# Side-chain replacements in a minibinder against Pseudomonas CheD

Target sequence: MSSKCFLNPGGWYFGGGEGFVETLLGPCIAIVVWFPSARMGGICHFQLPGSRRVAEHARQLDGRYGYDAWVWLKQQARVQALRMEEAEVKLFGGARSLTGAASQRSTDIGRQNIVFVEQLLAEAGVKVVGRDLGGEGCRYLRFDLATGAVWVRRGGALTVRAKEGAGK

Starting binder sequence: DEYKKILKSFVENWKEAYENNEEDLYEATKQELEPFFDSGYGKYNYKKYLALIKKSKDNAEEVFEALLKLIDEN

Modelled complex:
């Protein structure tokens, strides 16, 4: 199986077929939507919540913001004649940044993103079927476009491989 | 090779946020770069990364270029 693409912050993908979409998350969030009957779905990687008003009136959506990314995913589903009520939604990311946590201001971007995305999806009335949010360290994701499965390795993927070599 | 492209893209996003005075995105992207250079990631010298980040407080543009060079060298 080959990678379809790797999502940087602000990136997104919607489709089906064979292959994987991959991304790496720290404080940022991935929203994965999967439509089992259509055997397709989408994924985004956003950095900050953004503004609902800006996203709803934007000439061009900016995937670095969660409101924009959600609008984009809804547009892609609509293009495919799919309704978000039929989606199985999964959420990932929102890790605490150690360097950001030391700041005196709104420094826990991961926590802010978690609060935001949970509220956004609750208001949208969609079925969130899985969550892997918060904690420390990065998450490496692989979204399987054929099945809708999402594989996750915590930042410990690098630590797990080092520990795996040492511990086993 | 794929990791080089990913890291360069993250640095470019960081630079863009700096140039546009998007303070929140600047900080978010800076924080997201950290896991790539964590000691367990293997490909890049984490100590060199930390030294560059310390310099970024007052010399961000210089750091962007040095970071891109560090990525290319590995």
């Amino acid at each position: 199986m080959s990678s379809k693409c790797f999502l940087n912050p602000g990136g997104w993908y919607f489709g089906g077929g064979e292959g994987f979409v991959e991304t790496l998350l720290g404080p940022c969030i991935a929203i994965v939507v999967w439509f089992p009957s259509a055997r397709m779905g989408g994924i985004c990687h956003f950095q900050l919540p953004g503004s609902r008003r800006v996203a709803e009136h934007a000439r061009q959506l900016d995937g670095r913001y969660g409101y924009d990314a959600w609008v984009w995913l809804k547009q892609q589903a609509r293009v495919q004649a799919l309704r978000m009520e039929e989606a199985e939604v999964k959420l990932f990311g929102g890790a605490r940044s150690l360097t950001g946590a030391a700041s005196q201001r709104s420094t826990d971007i991961g926590r802010q993103n978690i609060v935001f995305v949970e509220q956004l999806l609750a208001e949208a009335g969609v079925k969130v079927v899985g969550r892997d949010l918060g904690g420390e360290g990065c998450r490496y994701l692989r979204f399987d476009l054929a099945t809708g499965a999402v594989w996750v390795r915590r930042g410990g993927a690098l630590t797990v491989r080092a520990k795996e070599g040492a511990g086993k | 090779d794929e990791y080089k492209k990913i890291l360069k893209s993250f640095v470019e996003n960081w630079k863009e946020a700096y140039e546009n005075n998007e303070e929140d995105l600047y900080e978010a992207t800076k924080q997201e770069l950290e896991p790539f250079f964590d000691s367990g990631y293997g490909k890049y010298n984490y100590k060199k990364y930390l030294a560059l980040i310390k310099k970024s407080k007052d010399n961000a543009e210089e750091v962007f270029e040095a970071l891109l060079k560090l990525i290319d060298e590995n």

The target was the probable chemoreceptor glutamine deamidase CheD from Pseudomonas, and the binder was a helical miniprotein of 74 residues. The site on CheD consisted largely of loops, including those bearing F6–P9, G26–C28, Q47–L48, R64–Y65, A95–L98 and E136–C138, together with strand residues such as L24 and Y140 and the helical I109.

All structures and binding effects described here were predicted by computation, not measured. A script chose the replacements, and each mutant was built from and compared with the template, meaning the best design up to that point.

## L25->D and F36->Q

The first mutant altered two residues of the binder's second helix. L25 had rested against target Q47, L48, R64 and Y65, and F36 against target L24.

Predicted affinity fell, and the starting design remained the template. The model could not place the mutant reliably, so no new contacts could be assigned. Trading hydrophobic side chains for polar ones probably removed useful buried surface, although the two effects could not be separated.

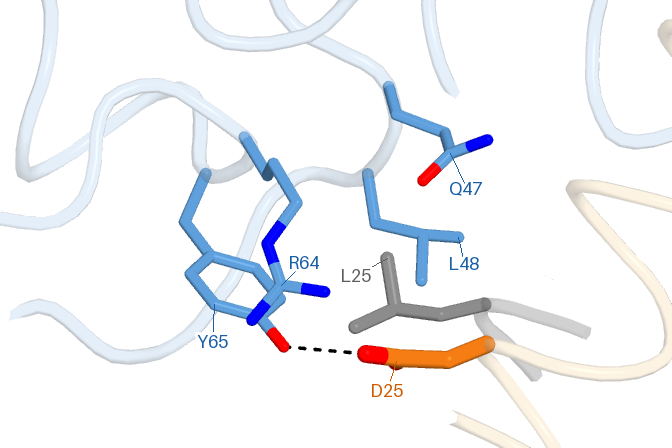
L25->D beside target Q47, L48, R64 and Y65, with the old side chain gray, the new one orange and target residues blue. Dashes in these pictures mark polar contacts in a single prediction; a bond that most other predictions lack is treated as absent in the text.

## E27->F and E32->D

Both glutamates belonged to the binder's second helix. E27 had no consistent partner, whereas E32 touched target C28 and hydrogen-bonded to H45.

The pair was predicted to be harmless but no improvement, and was not kept. F27 found no partner either. The shorter D32 lay against target P27 and C28 and bonded to Q47. Binder D24 gained a hydrogen bond to target Y65 while binder Q31 lost one to S97, suggesting a roughly even exchange.

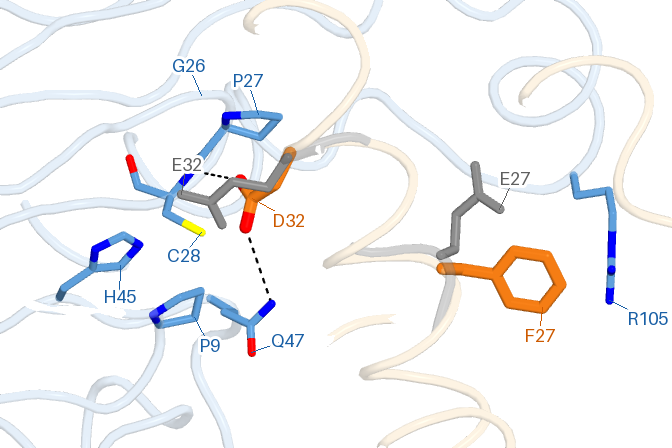
E32->D and E27->F, with target residues including P27, C28, H45 and Q47.

## E16->D and Q31->N

Each replacement shortened a binder side chain by one methylene. E16, in the first helix, made no lasting target contact. Q31, in the second, hydrogen-bonded to target S97 and touched I109.

This mutant was less likely to bind, by the model, and was discarded. Its position on the target was uncertain. Asparagine may have lacked the reach of Q31, but both new residues also favor helices less than the old ones, so either could have contributed.

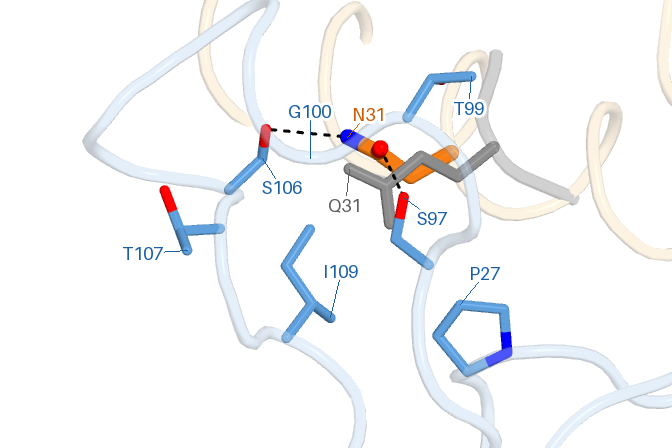
Q31->N among target residues including P27, S97, T107 and I109.

## E22->Q and Y41->R

These residues sat in binder loops on either side of the second helix. E22 formed a salt bridge with target R64, and Y41 leaned on target L158.

Predicted affinity was essentially unchanged, and the template stayed. Q22 only grazed target R64, and R41 only grazed A157. Apparently neither original contact mattered greatly in this template, unless the replacements offset each other.

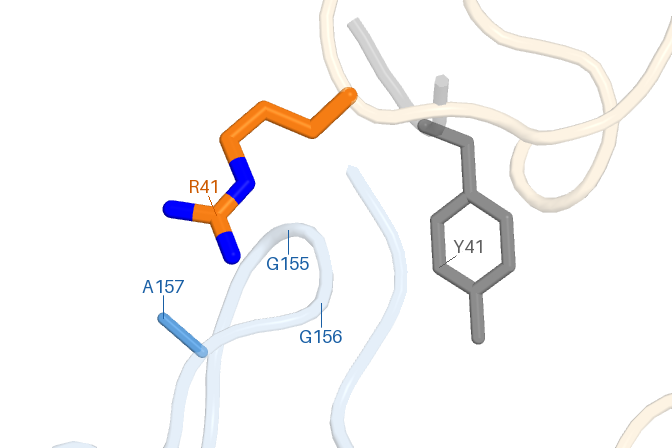
Y41->R near target G155, G156 and A157, with the old binder superimposed on the new pose.

## F10->W and P35->H

In the binder's first helix, F10 lay against target N8 and P9. P35, within the second helix, touched target C138.

The mutant was expected to be a much stronger binder and became the template. W10 kept the old contacts, reached target L24 and hydrogen-bonded to N8. H35 settled among target G26, P27, A95 and L98 and bonded to the backbone of R96. Binder E27, D38 and Y41 also picked up target I109, L98 and L24, respectively, though binder Q31 again lost its bond to S97.

Both new rings offered more surface and a hydrogen-bond donor, and removing proline may have regularized the helix. Neither replacement was tested alone, so the credit belonged to the pair.

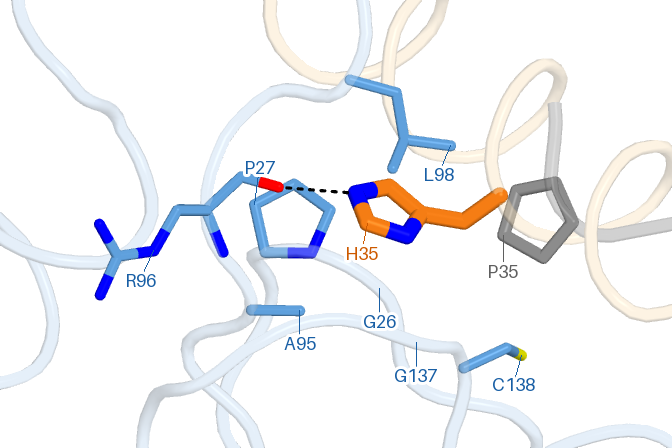
P35->H with target G26, P27, A95, R96, L98, G137 and C138.

## A28->F and S39->M

Two small residues of the binder's second helix were enlarged. A28 touched target L48 and I109. S39 hydrogen-bonded to the backbone of target C138, and its own backbone bonded to that of G156.

Predicted affinity fell sharply, and both replacements were dropped. No dependable binding arrangement emerged. The helix probably approached the target too closely for bulk at one or both positions, and methionine also lacked the serine hydroxyl.

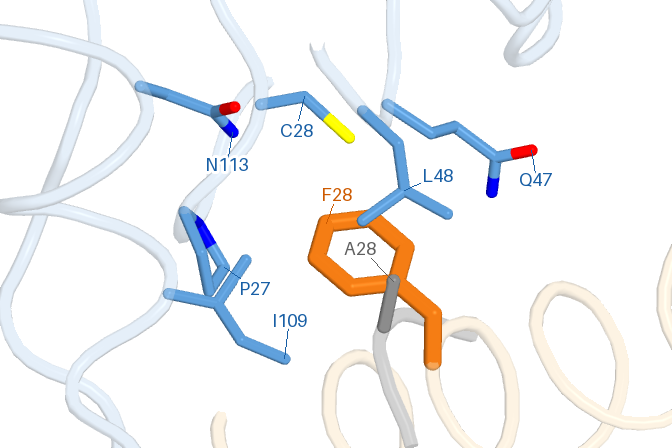
A28->F facing target residues including Q47, L48 and I109.

## E32->Q

In the current template, binder E32 touched target C28 and hydrogen-bonded to the backbone of G26.

This single replacement was predicted to be helpful and was carried forward. Q32 bonded to the backbone of target L24. Binder Y41 gained a bond to the backbone of target Y140, and binder H35 traded target P27 for C138, while binder A28 lost L48. A neutral amide, able to donate as well as accept hydrogen bonds, plausibly suited this stretch of backbone better than a carboxylate. That would also fit the earlier lack of gain with aspartate.

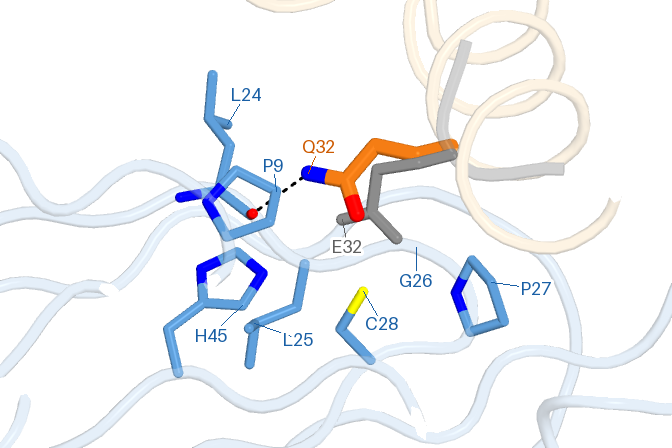
E32->Q with target residues including L24, L25, G26, P27 and C28.

## E22->Q and L25->A

Binder E22, in the loop before the second helix, was now only marginally in contact with target R64. Binder L25 lay against target Q47, L48 and R64.

The mutant was expected to be a weaker binder and was set aside. Q22 stayed marginal, and A25 scarcely reached target Q47 and L48, although binder A28 gained Q47. Since E22->Q had been tolerated in an earlier pair, the lost leucine surface was the likelier cause.

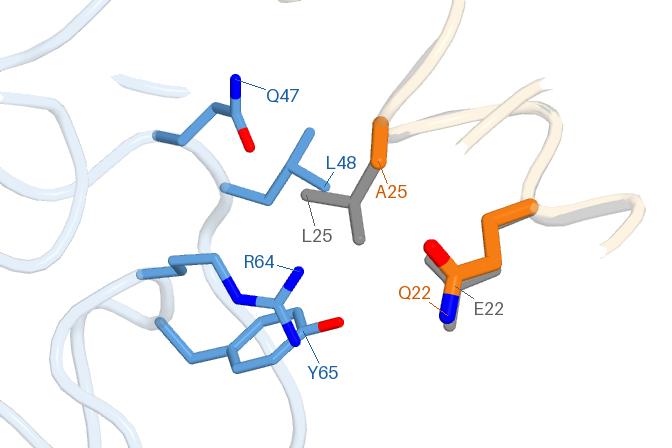
L25->A and E22->Q opposite target Q47, L48, R64 and Y65.

## Y41->L

By this stage, the binder's loop residue Y41 nestled against target L24, C138, Y140 and G155, with hydrogen bonds to the backbones of Y140 and R153.

Leucine was predicted to be harmful, so tyrosine stayed. L41 merely brushed target L24, Y140 and R153. Binder Y3 also lost target L24, and binder S39 lost its bond to C138. Leucine presumably could replace neither the broad ring nor the hydroxyl. Arginine had been tolerated here before the tyrosine acquired these contacts, suggesting that the position's importance depended on the template.

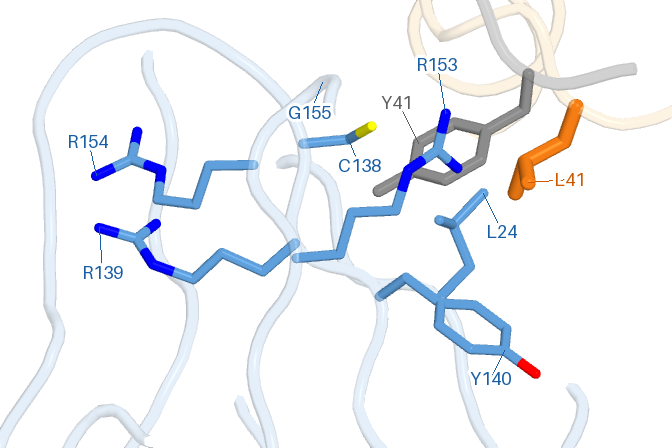
Y41->L among target residues including L24, C138, Y140, R153 and G155.

## S9->Q and L25->I

S9, in the binder's first helix, hydrogen-bonded to target N8. Binder L25 still touched target Q47, L48 and R64.

Predicted affinity rose, and both replacements entered the template. Q9 rested against target N8 without the hydrogen bond, and I25 covered the leucine's partners plus Y65. Binder A28 and H35 recovered target L48 and P27, and binder Y3 bonded to R153, while target S97 and C138 slipped from binder Q31 and H35. Unlike aspartate or alanine, isoleucine preserved hydrophobic bulk and perhaps fitted the patch better, but Q9 may have shared in the gain.

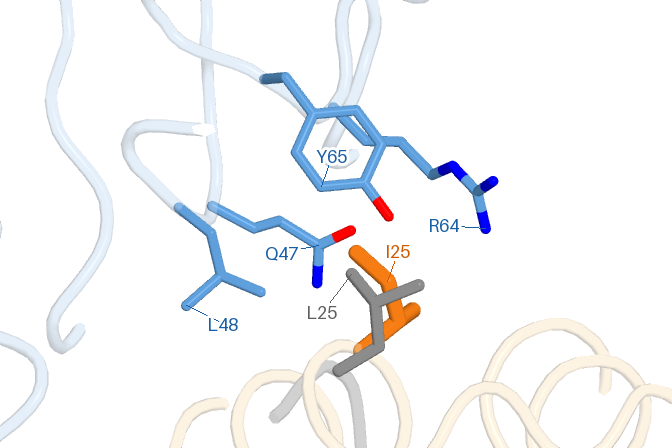
L25->I against target Q47, L48, R64 and Y65.

## F36->H and D38->P

Toward the end of the binder's second helix, F36 touched target L24 and D38 touched target L98.

The model made this mutant far less likely to bind, and it was not retained. H36 actually met more of the target, touching L24, L25, G26 and C138 and bonding to the G26 backbone, while P38 had little contact with L98. However, the binder shifted. Its D24 gained target Y65, but its I25, E27 and Q31 lost Q47, I109 and P27, respectively. Proline may have distorted the helix, or histidine may have been too polar for its place.

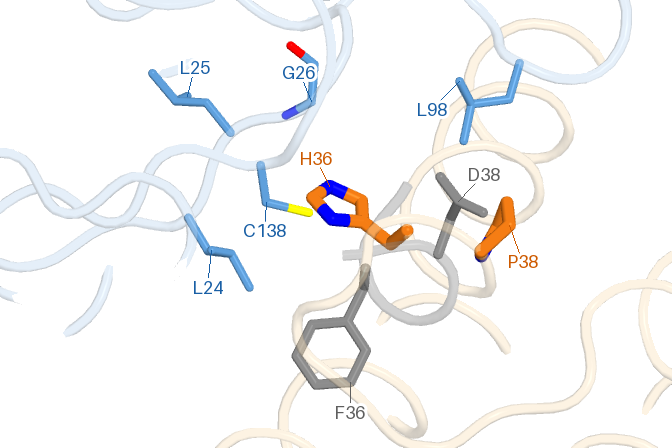
F36->H and D38->P with target L24, L25, G26, L98 and C138.

## W10->M and E22->D

Binder W10 hydrogen-bonded to target N8 and lay against P9 and L24. Binder E22 was again in a salt bridge with target R64.

Together the replacements were predicted to be harmful, and the template was unchanged. M10 hardly met target N8, and D22 only skimmed Y65. Despite new contacts elsewhere, binder Y3 lost target L24 and R153, and binder Q31 lost I109. Loss of the indole seemed the likelier cause, as the salt bridge had earlier appeared dispensable.

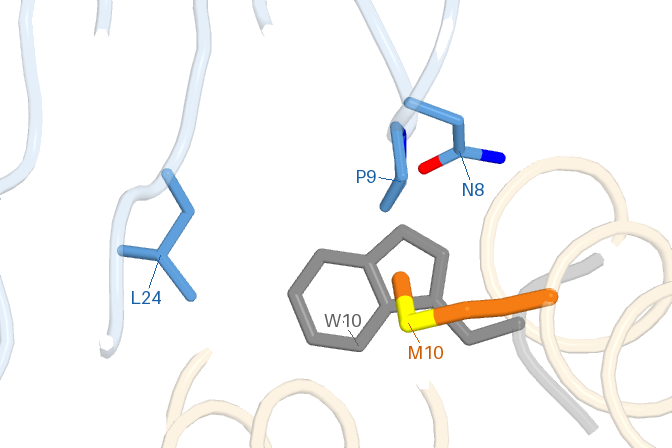
W10->M beside target N8, P9 and L24.

## A60->P

A60 lay in the binder's fourth helix and had no regular contact with the target.

Proline was predicted to be harmless, but brought no gain and was not adopted. It too stayed clear of the target, which probably explained the tolerance. Binder Y3 and Y41 lost interactions with target R153 at no evident cost.

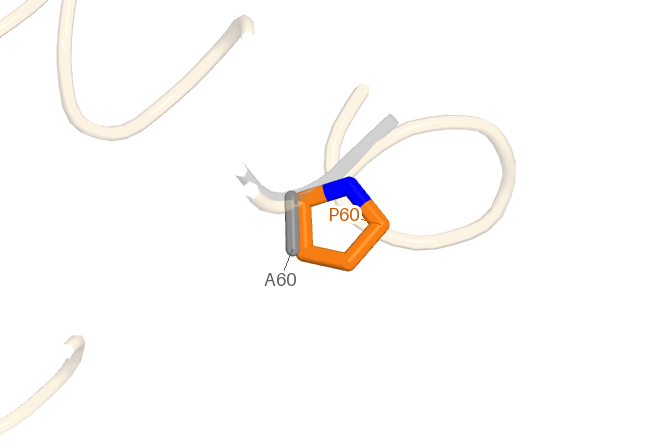
A60->P, with no target residue near enough to be drawn.

## D1->M and D38->F

Binder D1, at the amino terminus, had no stable partner. Binder D38, in the second helix, touched target L98.

This mutant was more likely to bind, by the model, and became the template. M1 reached target F6 and Y140, and F38 spread across L98, E136 and G137. Binder H35 added a bond to the G137 backbone, while binder Y3 and Y41 gave up some contact with target R153, and binder S39 some with C138. Both replacements added nonpolar surface, and removing the charge near target E136 may have helped. Their separate contributions were unknown.

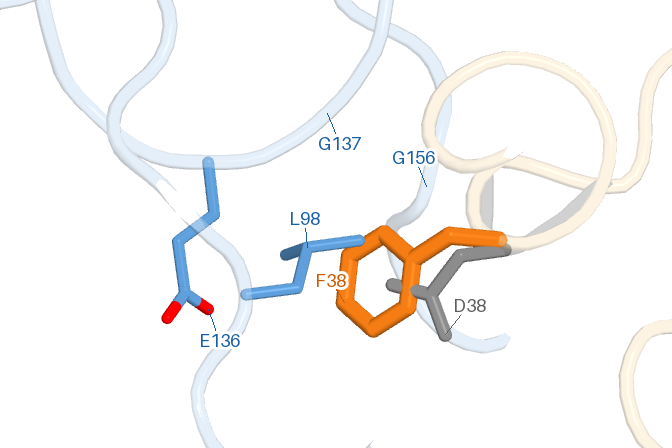
D38->F with target L98, E136, G137 and G156.

## M1->F and Y41->I

Binder M1 touched target F6 and Y140. Binder Y41 lay against target L24, C138, Y140 and G155 and hydrogen-bonded to the backbones of C138, Y140, R153 and G155.

Predicted affinity fell, and neither replacement was kept. F1 found no consistent partner, and I41 made only glancing contact with target L24, C138, G156 and L158. The result echoed Y41->L and pointed again to the tyrosine, although losing the methionine contacts may have added to it.

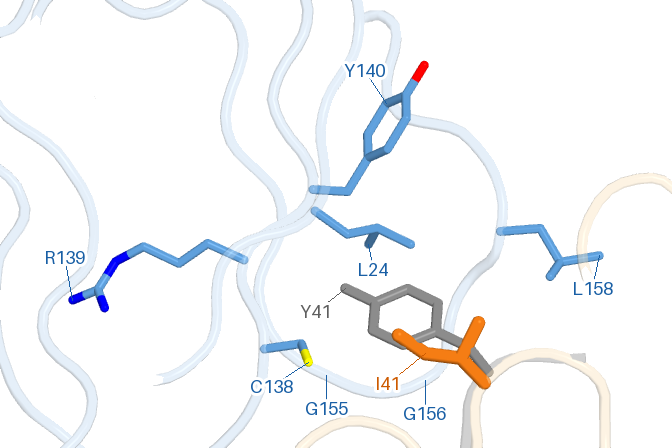
Y41->I among target residues including L24, C138, Y140, G155, G156 and L158.

## The best design and what CheD favored

The best design carried D1->M, S9->Q, F10->W, L25->I, E32->Q, P35->H and D38->F. It was expected to be a much stronger binder than the starting design, and its interface was modelled with confidence.

Final binder sequence: MEYKKILKQWVENWKEAYENNEEDIYEATKQQLEHFFFSGYGKYNYKKYLALIKKSKDNAEEVFEALLKLIDEN

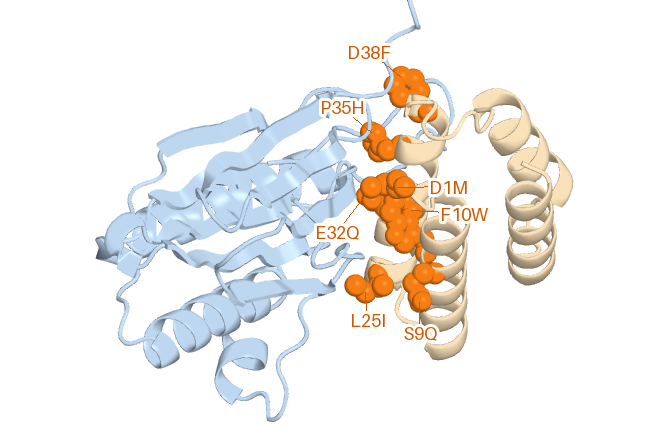
The final complex, with the target pale blue, the binder pale orange and side chains that differ from the start as orange spheres.

The predictions favored an interface carried by the binder's second helix and flanked by W10 and Y41. The clearest preferences, each tested alone, were a neutral amide at binder position 32, facing the target's L24–G26 backbone, and tyrosine over leucine at 41, where ring and hydrogen bonds engaged the strand and loops around target Y140.

Paired replacements suggested the rest. Binder position 25 favored a sizeable aliphatic residue against target L48 and Y65, position 10 an indole beside target N8 and P9, and position 35 a histidine between target P27 and the R96 loop. Nonpolar residues suited position 38, as phenylalanine over target L98, and position 1, as methionine near target F6 and Y140.

The predictions argued for keeping binder Q31 and F36 and for small residues at 28 and 39. They disfavored bulk at those close approaches, a small or charged residue at 25, aliphatic substitutes for Y41, and proline within the contact helix.